Mutating a minibinder against a Duganella DUF2249 protein

The target is a DUF2249 domain-containing protein from Duganella.

Target sequence: MNSALAPGASSRLLDVGGLEPPEPMVRILEALDTLAPPERLRVLIDREPVPLYRILLRNGYQYHSAVTDEQRYQVTIWLADGA

Starting binder sequence: SNNLDVYLFIFPHKGGYILVVFIVVRKPDGRLEMDVFVIGTSDDLKKLRKALEKFIENIDDSDDGKYIKEELREQLEEVFPDQ

Modelled complex:
Amino acid sequence: MNSALAPGASSRLLDVGGLEPPEPMVRILEALDTLAPPERLRVLIDREPVPLYRILLRNGYQYHSAVTDEQRYQVTIWLADGA
Amino acid sequence: SNNLDVYLFIFPHKGGYILVVFIVVRKPDGRLEMDVFVIGTSDDLKKLRKALEKFIENIDDSDDGKYIKEELREQLEEVFPDQ
């Protein structure tokens, strides 16, 4: 039920479609290093990145995953509590 | 240490597998720093296990190094059960 978006204009798009493993995960984790509230990271990826979710939650991030079209996923990521 | 996590992932890659170690550190200022190590690619799991064992042997004996080695040895047995 949390569709709330961080206030402000900062939303960064990262398209890792078409990349071979482990490159999508590498790119996402690198982008997280520079992610700061209220910025959100919107990731476009070809397959649901289930292993990523454990890393996100363990490290204080929240996410929202949605299927777009043609088996693609958009995962929006932000820091919980402004940590 | 408390803010260091180690993840061992194996992915399908071009008719075989790619074995990757992710080391994730959460900094006091909330940033997430990551190191990614490609251990090897092979269709032979025994070769991948051996490559990981060599990687582990080369980790230093600092407190973080000892923790990383212990984590990798535990996860090695999950990915490559000794048969």

Nothing here rests on measurement: every structure and every effect on binding is a computed prediction.

The first design makes V20Q in the binder's second strand. The starting binder, our initial template, cannot be placed reliably on the target, so V20 has no known partners. V20Q is predicted to be affinity-neutral. Placement remains uncertain with the polar glutamine, and the template is unchanged.

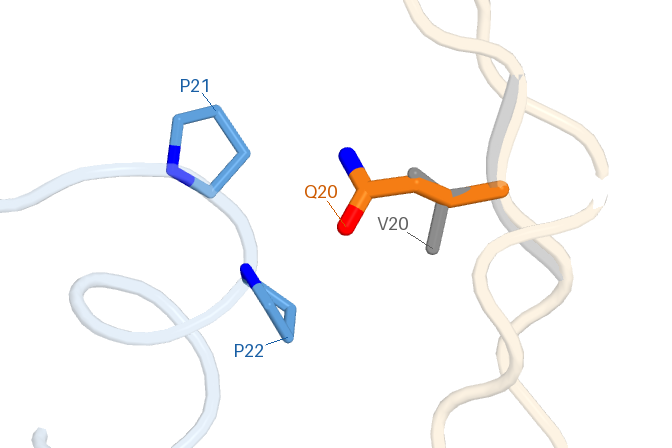
V20Q near target P21 and P22, with the old binder superimposed on the new pose, the old side chain in gray, the new one in orange and target residues in blue. The close-ups each come from a single predicted structure, whose polar contacts are dashed; the discussion ignores those that don't recur across predictions.

F9E replaces a first-strand phenylalanine, also without assignable contacts, with an acid. Predicted binding moves neither up nor down. The complex is still poorly defined, and the template keeps F9.

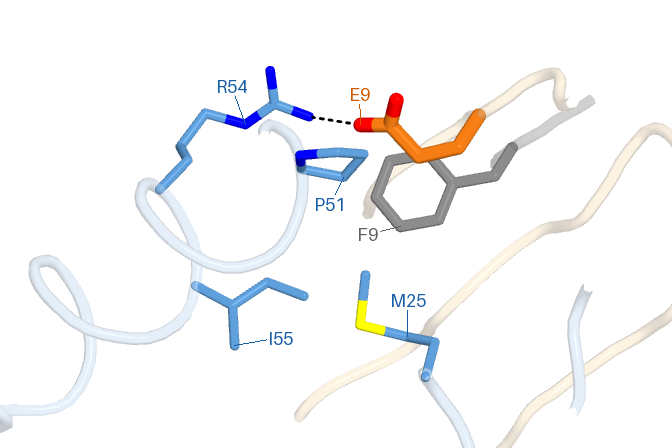
F9E with target residues M25, P51, R54 and I55.

F22R puts a positive charge in the second strand, where the partners of F22 are unknown. The predicted strength of binding shrinks, and F22 stays. Arginine may be a poor fit in this hydrophobic stretch, but neither model is reliable enough to show why.

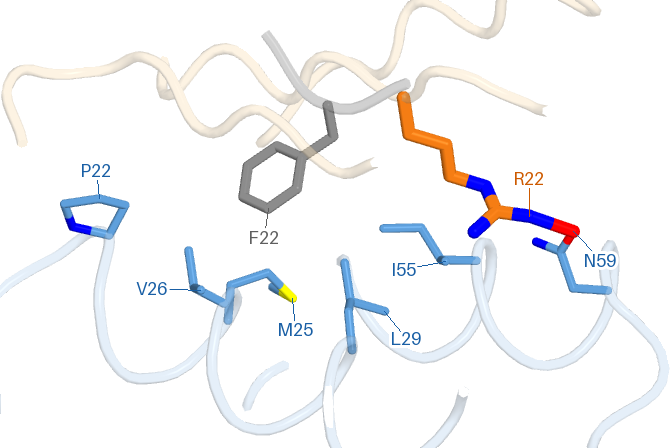
F22R with target residues P22, M25, V26, L29, I55 and N59.

F11Y adds a hydroxyl to a first-strand ring whose contacts are likewise unresolved. The change is affinity-neutral in the prediction. No dependable binding mode emerges, and the template keeps F11.

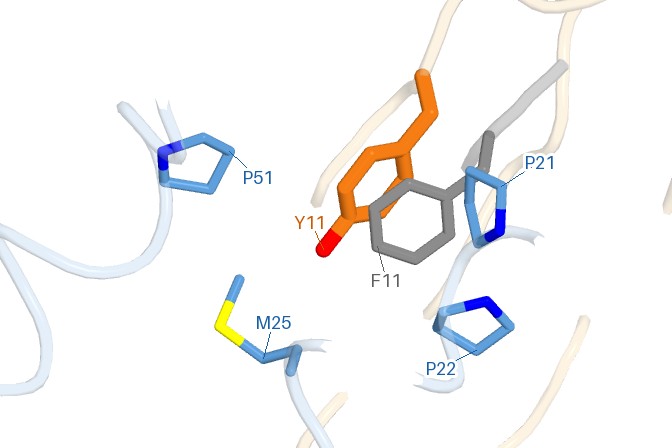
F11Y with target residues P21, P22, M25 and P51.

F22I exchanges the ring at position 22, still without known partners, for a branched hydrocarbon. Predicted binding shifts in neither direction, and F22 is retained. Placement stays uncertain, although the contrast with arginine suggests that this position prefers a nonpolar side chain.

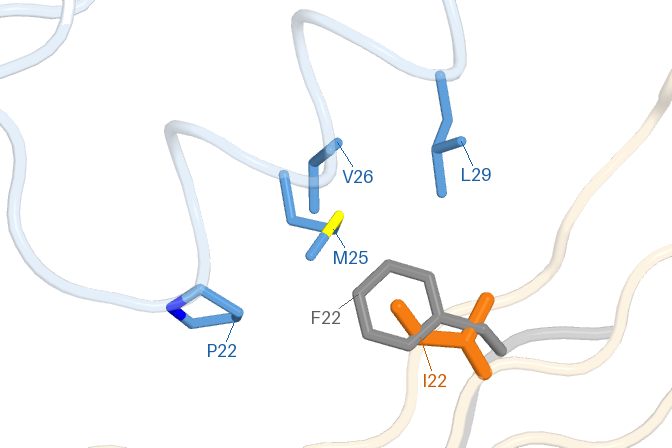
F22I with target residues P22, M25, V26 and L29.

F9V puts a small hydrophobic residue in place of F9, whose contacts remain undefined. The predicted strength of binding grows. The binder now takes a well-defined position, with V9 against P51 in a target helix. Valine favors strands and probably fits the nonpolar proline ring better than bulky phenylalanine or charged glutamate does. The F9V design becomes the template.

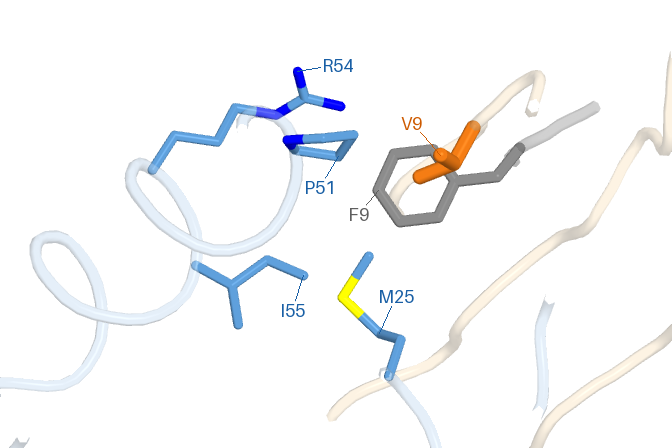
F9V with target residues M25, P51, R54 and I55.

R26N shortens a second-strand arginine that hydrogen-bonds to target N59. This is predicted to be an affinity-reducing change, and R26 stays. Asparagine makes no lasting contact with the target, probably for want of length and charge. Elsewhere, binder K14 loses its salt bridge to target E20, and binder R31 and L32 lose their packing against target D33 and N59, respectively.

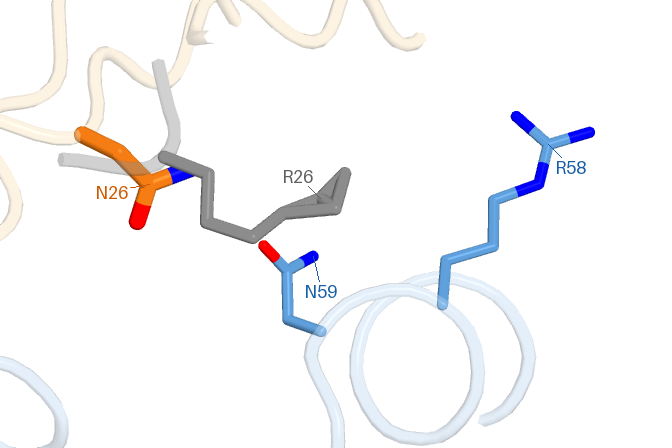
R26N with target residues R58 and N59.

R31M alters the third strand, where R31 lies against target D33, forms a salt bridge with it and hydrogen-bonds to its backbone. The predicted direction of binding is downward, so R31 is kept. The variant can no longer be placed with confidence. Methionine has similar length but cannot supply either polar interaction, which suggests that they help anchor the binder.

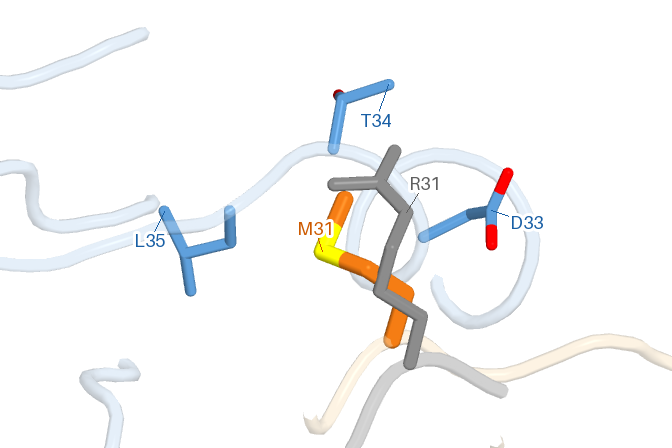
R31M with target residues D33, T34 and L35.

R26Q substitutes glutamine for the arginine that bonds to target N59. Predicted binding weakens sharply, and the template keeps R26. The binding mode becomes uncertain. Both neutral amides fall behind arginine, pointing to a need for a long, positive side chain, though the contacts do not explain the size of this loss.

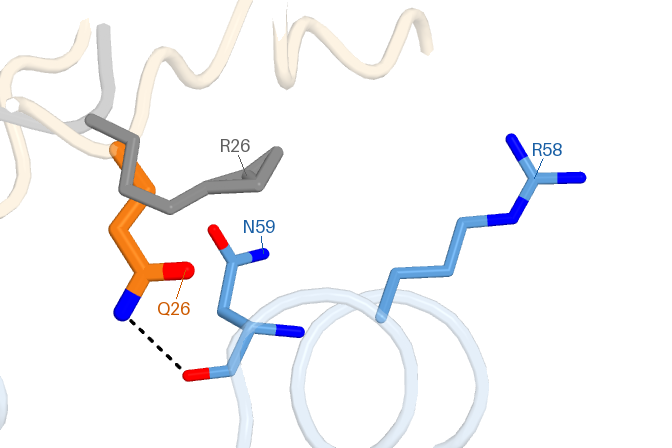
R26Q with target residues R58 and N59.

Y7Q removes a first-strand ring that rests against R54, I55 and R58 on a target helix. The mutation is predicted to be affinity-neutral and is not carried forward. Glutamine still meets R54 and I55. Binder R26 gains a hydrogen bond to the backbone of target N59, and the backbone of binder L32 gains one to target D33, while the salt bridge from binder K14 to target E20 disappears. These shifts may offset one another.

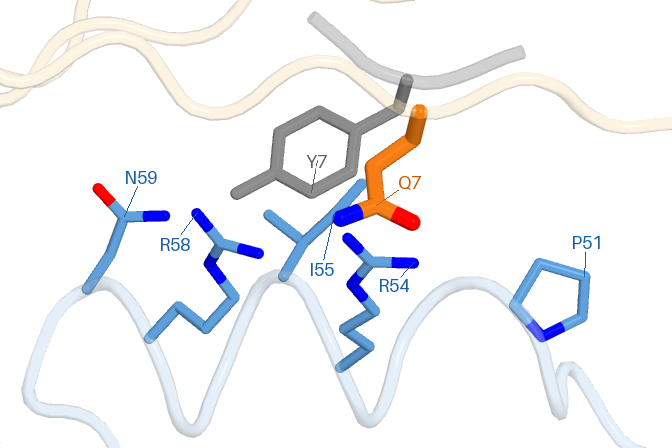
Y7Q with target residues P51, R54, I55, R58 and N59.

M34L changes a third-strand methionine that contacts V26 and L29 on another target helix. The predicted trend in binding is upward. Leucine touches the same residues, so the contacts alone do not explain the gain. Its less flexible side chain may settle onto this hydrophobic patch at a lower entropic cost. The template is now F9V/M34L.

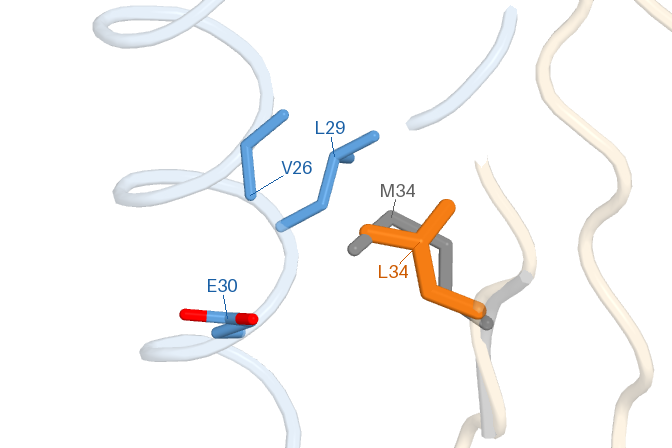
M34L with target residues V26, L29 and E30.

Y7F deletes the hydroxyl of Y7, which in this template contacts target I55. The predicted strength of binding persists, and Y7 stays. Phenylalanine spreads over target R54, I55 and R58, and binder D5 gains a hydrogen bond to target N59, but binder H13 slips off target P21. The hydroxyl appears dispensable.

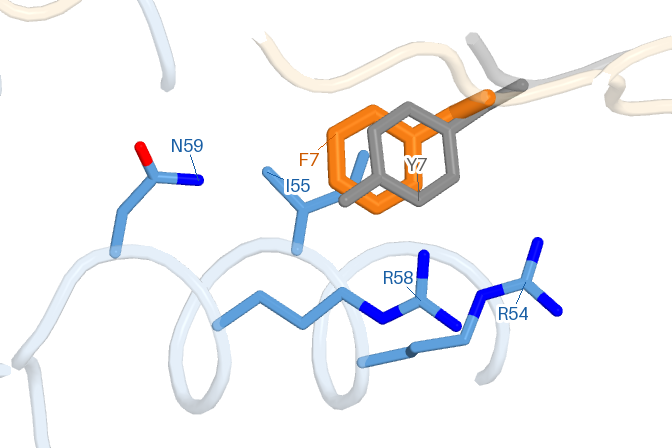
Y7F with target residues R54, I55, R58 and N59.

Y7I replaces the same tyrosine, lying against target I55, with an aliphatic residue. This change is predicted to be affinity-neutral, leaving the template as it is. Isoleucine keeps the I55 contact. Binder D5 bonds to target N59 and binder F22 meets target P22, while binder H13 leaves target P21. Position 7 seems to accept varied side chains that can reach I55.

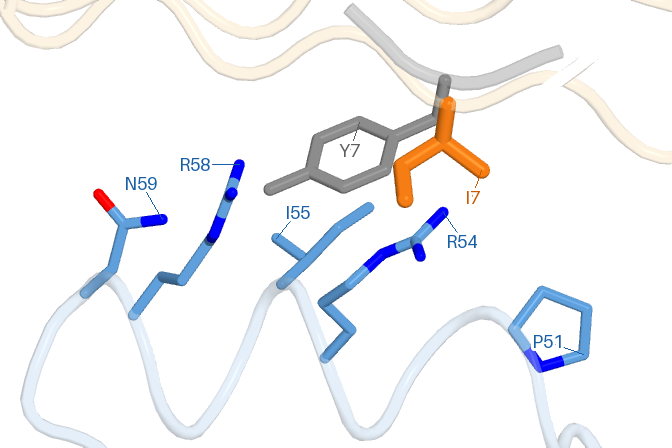
Y7I with target residues P51, R54, I55, R58 and N59.

N3H lies early in the first strand, where N3 has no persistent partner on the target. Predicted binding moves upward. Histidine has no such partner either, and binder D5 loses a salt bridge to target R58, so the contacts leave the improvement unexplained. The template becomes N3H/F9V/M34L.

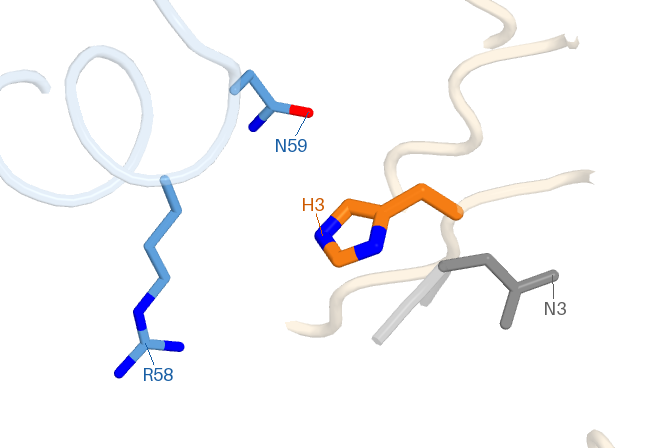
N3H with target residues R58 and N59.

H13F alters a first-strand histidine that hydrogen-bonds to target E20 and nestles against the loop at E20 and P21. The predicted strength of binding shrinks greatly, and H13 is retained. Phenylalanine touches both residues but cannot form the hydrogen bond. A larger, wholly nonpolar ring probably sits poorly beside the glutamate's charge.

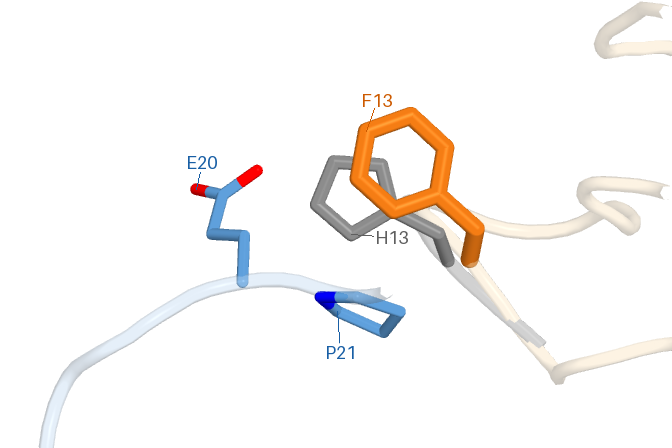
H13F with target residues E20 and P21.

E78F changes a glutamate in the binder's second helix that only grazes target R54. The prediction is an affinity-neutral change, and E78 stays. Phenylalanine finds no regular partner on the target, suggesting that this peripheral position contributes little.

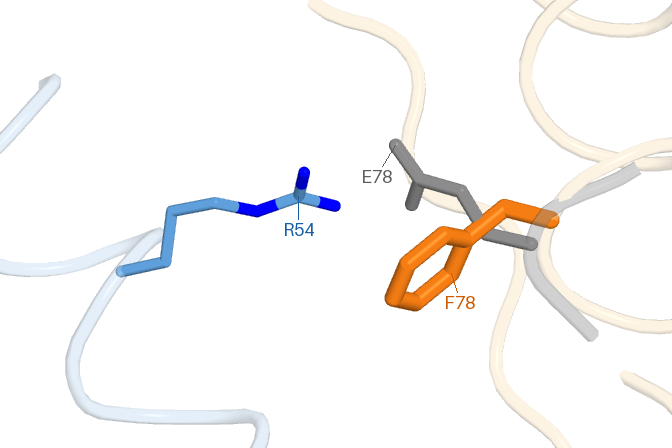
E78F with target residue R54.

D5S removes a first-strand negative charge in faint contact with target R58 and N59. The predicted direction of binding is upward. Serine only brushes N59. Binder R26 gains contact with target L79, while binder L32 and L34 lose contact with target L32 and V26, respectively. The smaller, neutral residue may let the sheet settle differently, but these contacts give no clear cause. The template becomes N3H/D5S/F9V/M34L.

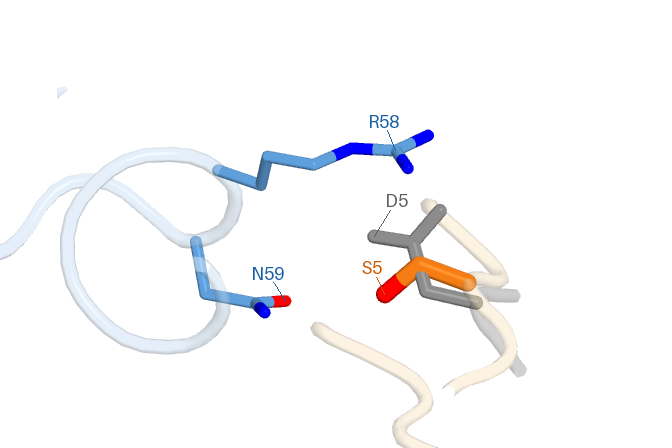
D5S with target residues R58 and N59.

R26K swaps one basic residue for another where R26 bonds to the backbone of target N59 and leans on target L79. Predicted binding holds its strength, and the template keeps R26. Lysine preserves the backbone bond and adds a hydrogen bond to target Y61 in place of the L79 contact, while binder L34 regains target V26. Unlike the amides tried earlier, lysine retains both reach and positive charge, which probably explains why it serves.

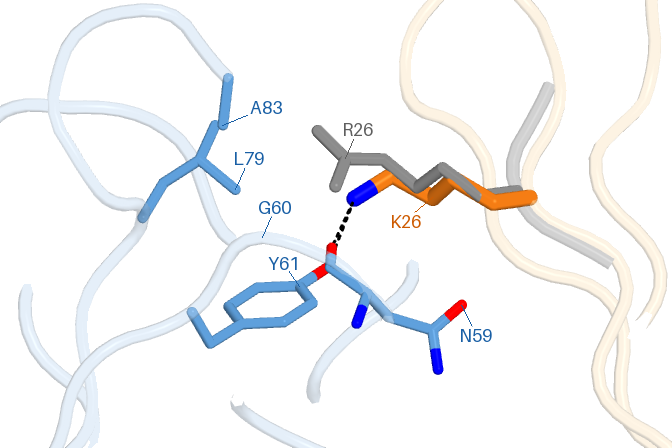
R26K with target residues N59, G60, Y61, L79 and A83.

H13N puts a small amide in place of the histidine that bonds to target E20 and contacts P21. The mutation is predicted to be affinity-neutral and is not adopted. Asparagine only skims E20, and binder I18 and R26 lose contact with target P21 and L79, respectively. The hydrogen bond thus seems expendable, and the penalty for phenylalanine more likely reflects nonpolar bulk beside E20.

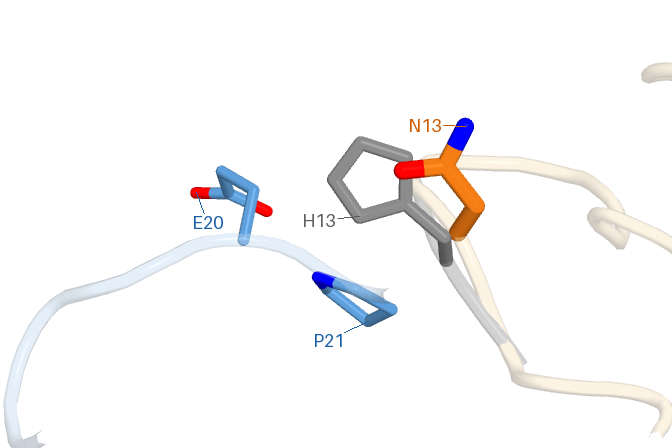
H13N with target residues E20 and P21.

The best design overall is N3H/D5S/F9V/M34L, which has a confidently modelled interface and is predicted to bind far better than the starting binder.

Final binder sequence: SNHLSVYLVIFPHKGGYILVVFIVVRKPDGRLELDVFVIGTSDDLKKLRKALEKFIENIDDSDDGKYIKEELREQLEEVFPDQ

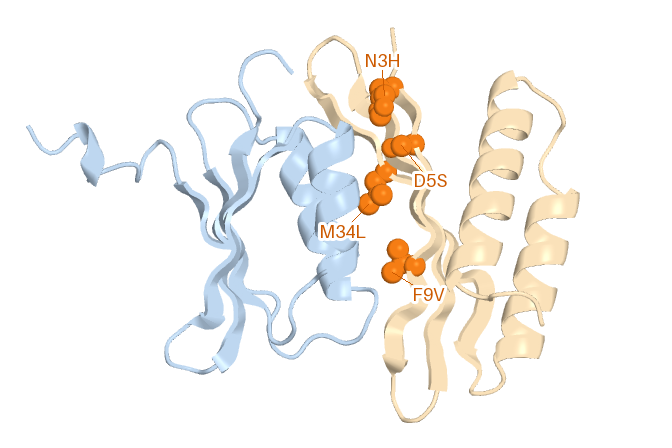
The final complex, with the target in pale blue, the binder in pale orange and the side chains that differ from the start as orange spheres.

For this target, the predictions favor a sheet with a hydrophobic center and polar edges. At the center, binder position 9 does best with compact valine against target P51, and position 34 with leucine against target L29. Binder F22 covers target M25 and L29, and binder F11 covers target P21, P22 and M25. Binder I18, V20 and V36 extend this surface to target P21, P22 and V26, respectively, although their individual contributions are not established.

At the edges, the predictions favor arginine or lysine at binder position 26 to reach the backbone of target N59, arginine at 31 to pair with target D33, and a polar residue such as histidine or asparagine at 13 beside target E20. Histidine at 3 and serine at 5 are preferred for reasons that remain unclear. Binder positions 7 and 78 tolerate the substitutions tried, even though in the final model Y7 lies along target R54, I55 and R58 and bonds to N59, and E78 forms a salt bridge with target R54. The changes to avoid in the binder are arginine at 22, neutral amides at 26, methionine at 31 and phenylalanine at 13.